Client: How does the starting design sit on its target, a HigA family addiction module antitoxin from Thalassobaculum sp.?

Target: MVVTLSSSVEVPTDRNRHPGEVLADELAALGMSVAALARASGIPSTYLAEIVASRRPVTPEIALRLADSVGPSARFWLSLQASHDRAAHHHAIRPRDRRAG

Starting binder: MMTMKDLLDKIEKKLKGEEQKAIKKLKKQMEEEGEDDYEDLVESALQDLKYKGLEDEFEELSEEYEKLQ

Consultant: The structures and binding outcomes here are all computed, not measured. The binder is a 69-residue minibinder that makes contact mainly through helices 2 and 3. Its A22, I23, L26, L41 and S44 gather around target P60, while K25 and L26 cover target L64. Binder M30 and E35 lie against target R75, and the acidic E39, D40 and E43 form salt bridges with target R86.

Client: What do E19→R and L26→M do? Binder E19 sits near the like charge of target E61, and L26 rests on P60 and L64.

Consultant: The design ranks about the same, so neither is kept. R19 only grazes target T59 and E61, while M26 extends its contacts to A74, R75 and L78. Removing a repulsion and touching more residues bring no net gain here.

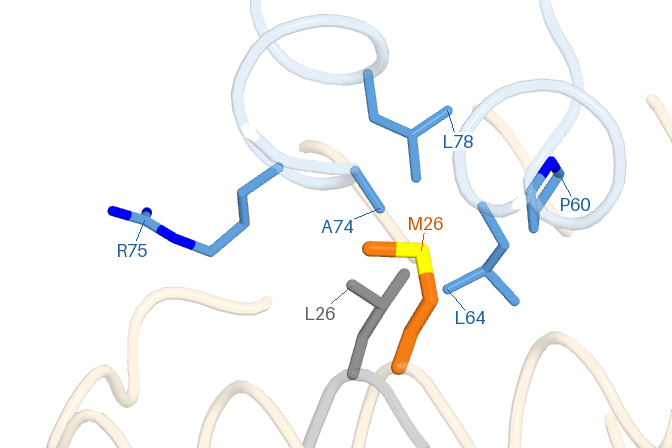
L26→M beside target P60, L64, A74, R75 and L78, with the old side chain gray, the new one orange and target residues blue. Each close-up shows one of several predicted models, with close polar atoms joined by dashes; a bond that most other predictions lack is treated as absent in the text.

Client: And E35→D with F58→Y? Binder E35, in a loop, leans on target R75, and F58 has no lasting contact.

Consultant: The ranking holds level, and the starting design stays. The binder shifts and D35 forms a salt bridge with R75, while Y58 remains out of contact. Either acid seems acceptable beside this arginine.

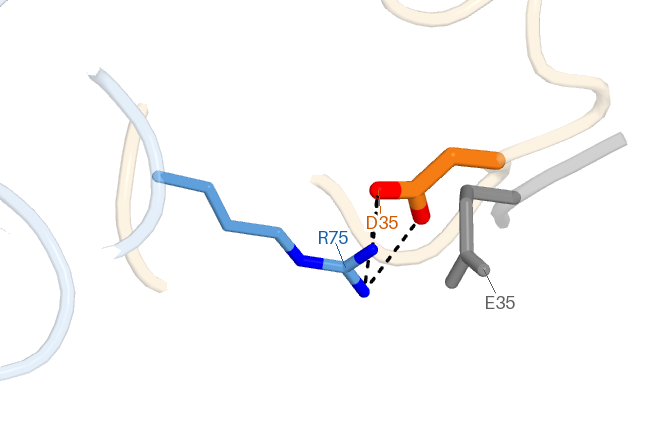
E35→D beside target R75.

Client: What about D48→K and Y51→H in helix 3? D48 brushes target T59 and P60, and Y51 makes no steady contact.

Consultant: That design ranks far lower and is dropped. No reliable binding pose emerges, so there are no new contacts to interpret. The charge reversal could be responsible, as could the loss of the tyrosine.

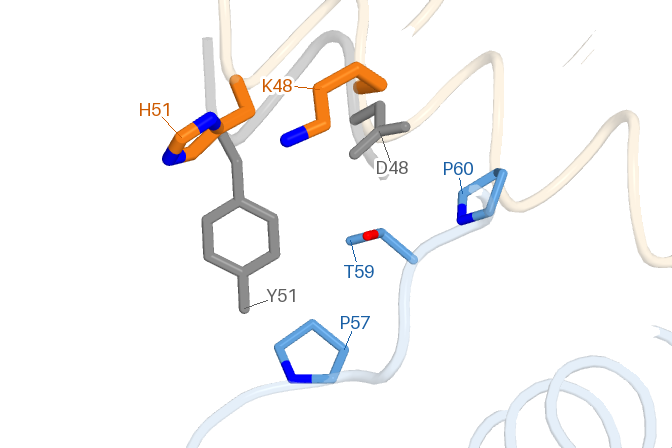
D48→K and Y51→H, with target P57, T59 and P60.

Client: Suppose we take E18→L and E43→G. Binder E18 is near the negative target E61, and E43 pairs with R86.

Consultant: There is no real difference in rank, and neither carries forward. In a shifted pose, L18 lies against E61, G43 loses contact, and binder Y51 meets target R56. The salt bridge from position 43 may be dispensable, or the new contacts may offset its loss.

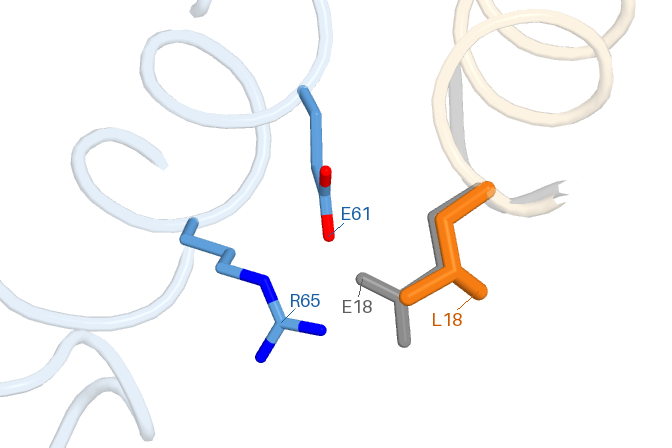
E18→L near target E61 and R65.

Client: How about M30→F and D48→E? M30 lies against target R75, and D48 only skims T59 and P60.

Consultant: This ranks higher and becomes the working design. F30 stays on R75, E48 settles against T59 and P60, and binder L26 gains target L78. An aromatic ring can suit arginine's flat side chain, and glutamate reaches one carbon farther than aspartate. Either could explain the gain.

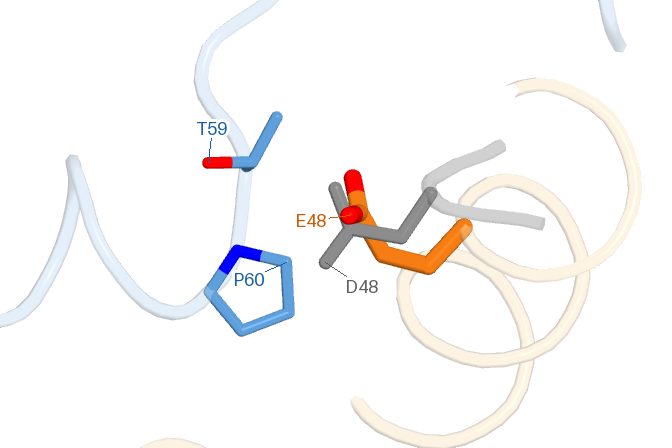
D48→E beside target T59 and P60.

Client: From there, what of E43→M and Q47→R? E43 has its salt bridge to target R86, and Q47 lightly touches H91, A92 and I93.

Consultant: The pair ranks higher, and both join the working design. M43 lies across target A82 and R86, while R47 rests against P57 and forms a salt bridge with D85. The binder plausibly profits from covering a small nonpolar patch and answering an acid with a base, though the two effects cannot be separated.

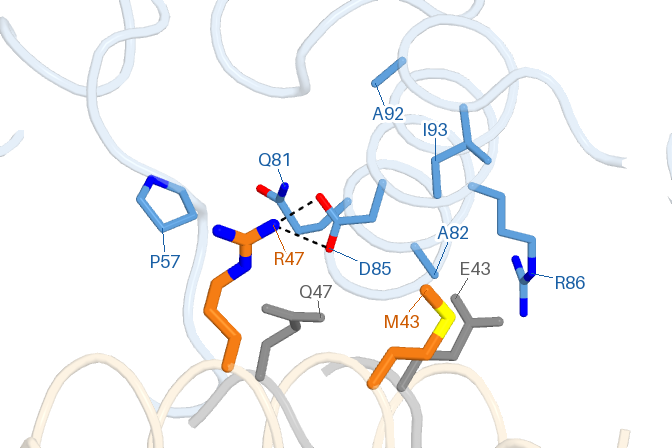
Q47→R and E43→M among target P57, Q81, A82, D85, R86, A92 and I93.

Client: What happens with K25→P and D40→R? Binder K25 contacts target L64. D40 hydrogen-bonds to S79, touches A82 and pairs with R86.

Consultant: The design ranks far lower and is set aside. P25 still touches L64, but proline within helix 2 probably strains the backbone. R40 meets L78, S79 and A82 while bringing a positive charge close to R86. New hydrogen bonds from binder E19 to target T59 and the E61 backbone do not rescue it.

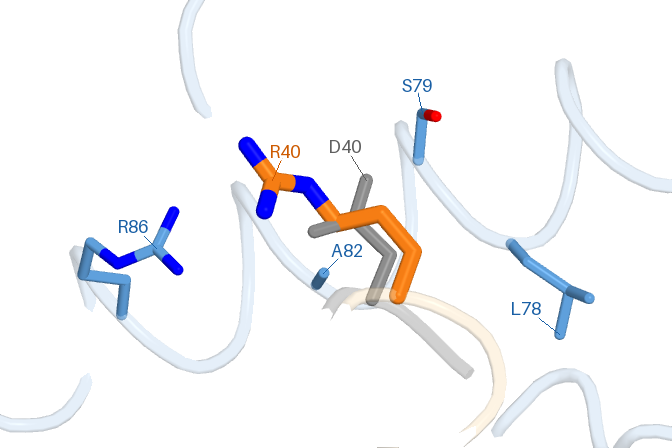
D40→R beside target L78, S79, A82 and R86.

Client: And L41→M with S44→T? Both original residues sit against target P60.

Consultant: Together they rank lower, so neither stays. M41 leaves P60 and scarcely reaches L78. T44 keeps P60 and adds L78, Q81 and A82, but binder D40 loses its hydrogen bond to S79. The fit around the target proline may leave little room for reshaping.

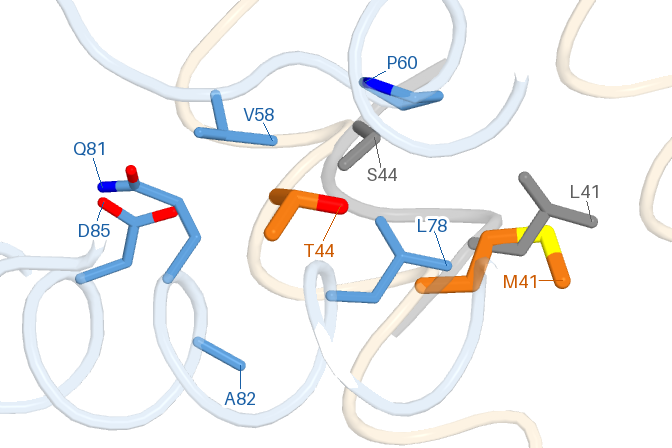
S44→T and L41→M among target V58, P60, L78, Q81, A82 and D85.

Client: What about K25→I and L41→F, where the old residues touch target L64 and P60 respectively?

Consultant: This design ranks lower, and the working design stands. I25 keeps L64, but F41 moves from P60 to L78, and binder L26 trades L78 for A74. Both replacements of L41 give up P60, which suggests that leucine's shape matters, although each comes with a second change.

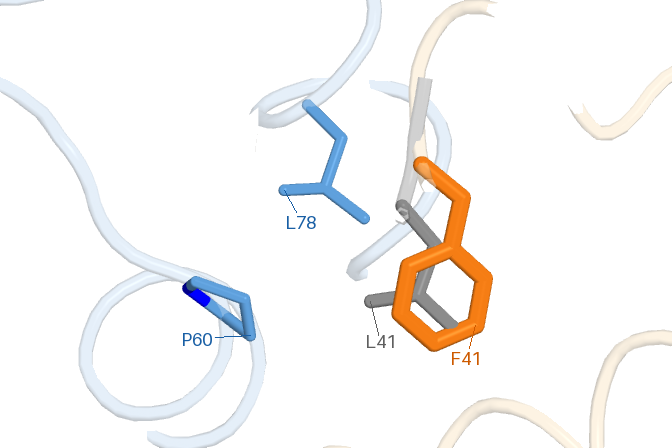
L41→F with target P60 and L78.

Client: How do E19→F and E35→N fare? E19 is near target E61, and in the working design E35 has a salt bridge with R75.

Consultant: They rank lower and are discarded. F19 reaches target P60, while binder E48 loses both T59 and P60. N35 still touches R75 but cannot form a salt bridge. Since aspartate is tolerated at 35, the missing charge is a reasonable suspect, as is the bulky ring at 19.

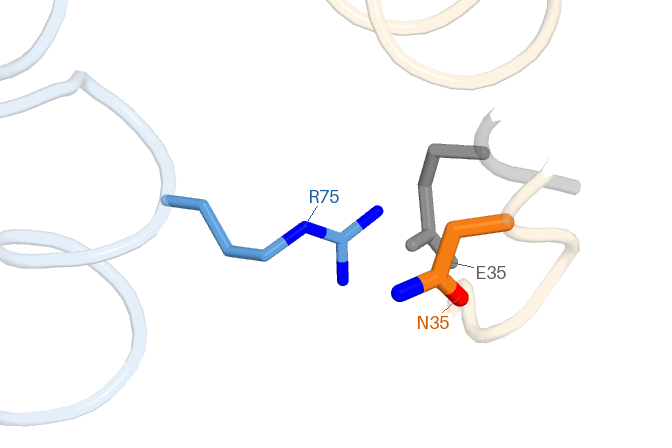
E35→N beside target R75.

Client: Then Q29→N and E39→L? Binder Q29 grazes target L64 and A74, and E39 pairs with R86.

Consultant: The result ranks far lower and is not kept. The binder repositions, with N29 out of contact and L39 against R75. Binder D40 loses its salt bridge too, so both acids part from R86. E39 may help fix the orientation of helix 3, though a cost from N29 cannot be excluded.

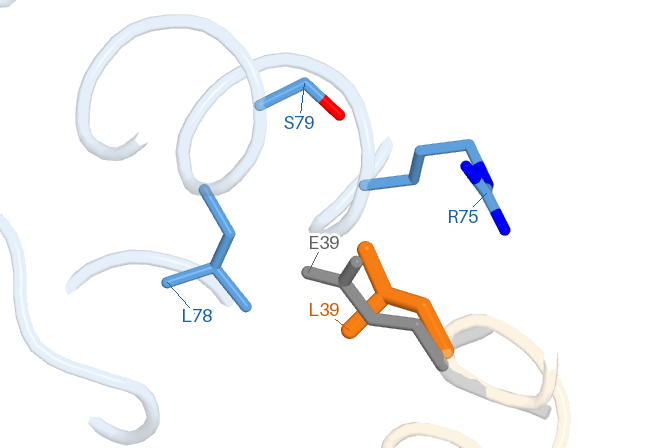
E39→L with target R75, L78 and S79, the old binder overlaid on the new pose.

Client: What follows from F30→N and R47→Y? F30 covers target R75, while R47 touches P57 and pairs with D85.

Consultant: A lower rank, so F30 and R47 remain. The pose moves and N30 hardly reaches R75. Y47 touches D85 and hydrogen-bonds to target H89, but the salt bridge and the P57 contact are gone. The new bond apparently cannot make up for the losses at both sites.

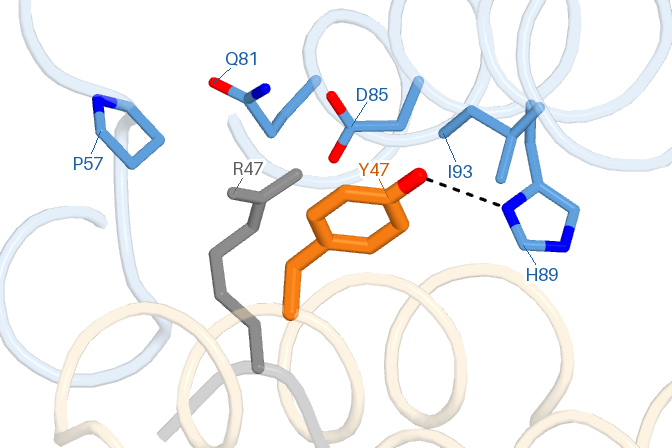
R47→Y among target P57, Q81, D85, H89 and I93.

Client: What about L26→M, now with Y51→M? L26 spans target P60, L64 and L78, and Y51 just brushes P57.

Consultant: This one ranks lower and is left behind. In a shifted pose, M26 touches L64, A74 and L78 but misses P60, and M51 has no stable contact. Methionine at 26 keeps P60 in the earlier design that ranks level, so the cost may depend on its surroundings or come from removing the tyrosine.

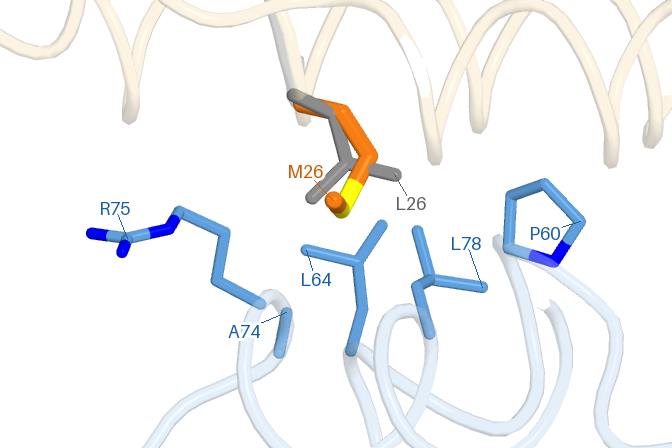
L26→M beside target P60, L64, A74, R75 and L78.

Client: And M43→K with Y51→R? M43 lies over target A82 and R86, and Y51 has that faint contact with P57.

Consultant: The design ranks lower, leaving the working design as it is. K43 lands near target R86 and R51 near target R56, both positive against positive. The binder shifts and its E39 loses the bridge to R86. Charge repulsion is a likely cause.

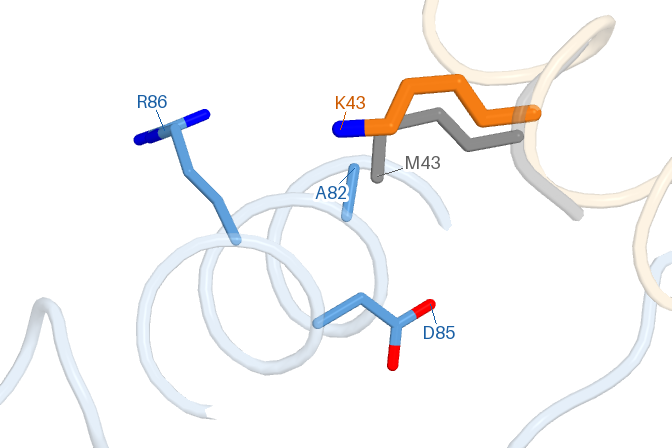
M43→K beside target A82, D85 and R86.

Client: What do E18→P and D40→P give? E18 barely reaches target E61. D40 hydrogen-bonds to S79, touches A82 and bridges to R86.

Consultant: They rank higher, and both enter the working design. P18 still only grazes E61. P40 gives up the hydrogen bond and salt bridge but nestles against L78, S79 and A82, without the repulsion arginine brings there. Both prolines sit near the start of a helix, where the backbone accepts them more readily and may be steadied. Binder E19 also hydrogen-bonds to target T59 and the E61 backbone, while E48 leaves P60. Neither proline can be credited alone.

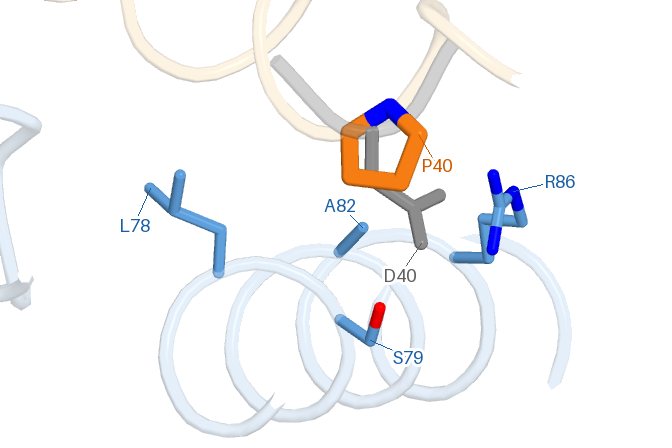
D40→P beside target L78, S79, A82 and R86.

Client: How about K52→R and K67→A? Neither binder lysine has a steady target contact.

Consultant: The rank is essentially unchanged, and neither is adopted. The replacements stay clear of the target too, which probably explains it.

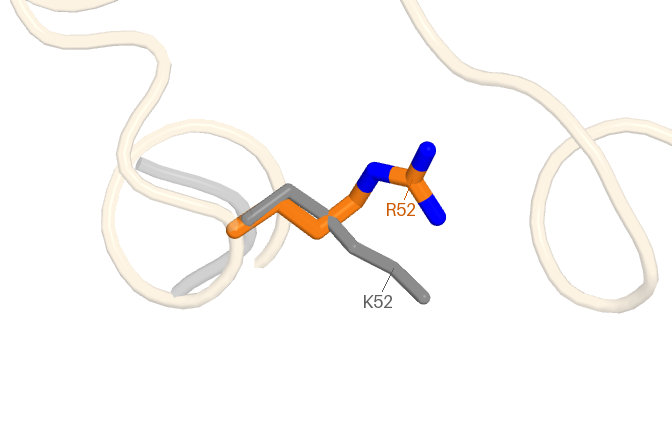
K52→R, with the old binder overlaid on the new pose and no target residue near enough to draw.

Client: And K16→E with E63→K? These binder residues, in a loop and helix 4, also lack lasting contacts.

Consultant: The design ranks about level, so the working design is retained. Neither new residue engages the target, and swapping charges there seems to matter little.

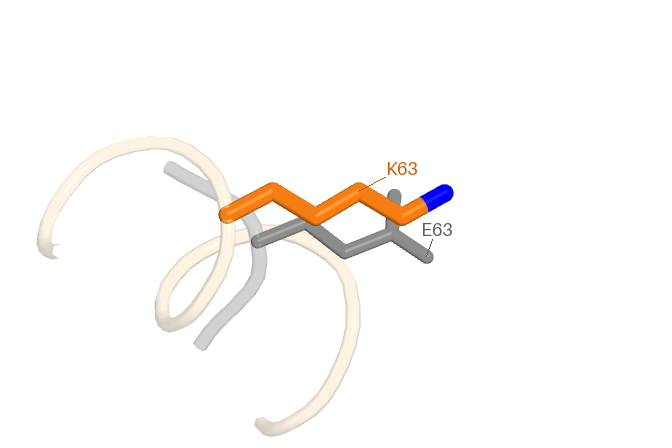
E63→K, with no target residue near enough to draw.

Client: Which design is best overall?

Consultant: The one carrying E18→P, M30→F, D40→P, E43→M, Q47→R and D48→E. It ranks far higher than the start, with a confidently predicted interface.

Final binder: MMTMKDLLDKIEKKLKGPEQKAIKKLKKQFEEEGEDDYEPLVMSALRELKYKGLEDEFEELSEEYEKLQ

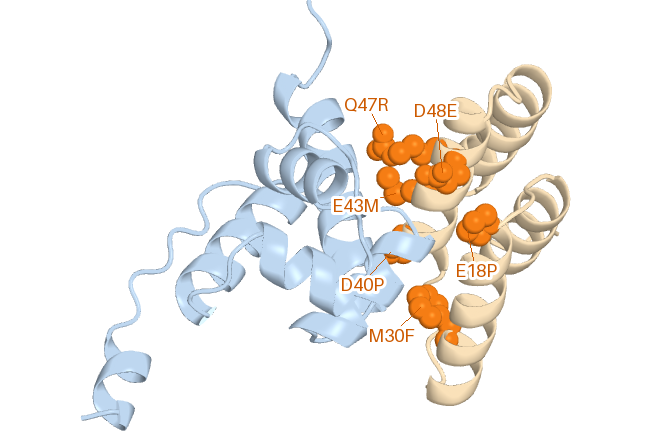
The final complex, with the target pale blue, the binder pale orange and side chains that differ from the start as orange spheres.

Client: So what does this target want from a binder?

Consultant: The predictions favor a close, largely nonpolar fit around target P60, L64 and L78, supplied by binder A22, I23, L26, L41 and the small S44. Beside it, they favor compact P40 and nonpolar M43 over target A82, and aromatic F30 against R75. Around that center, they favor acids at binder 35 and 39 for target R75 and R86, arginine at 47 for D85, and glutamates at 19 and 48 near T59.

They disfavor positive charges facing target R86 or R56, proline in the middle of helix 2, and replacements that pull binder 41 off P60. Y51 is worth keeping too, as every design replacing it ranks lower, although its contacts do not explain why. All changes come in pairs, so these preferences for individual positions remain inferences.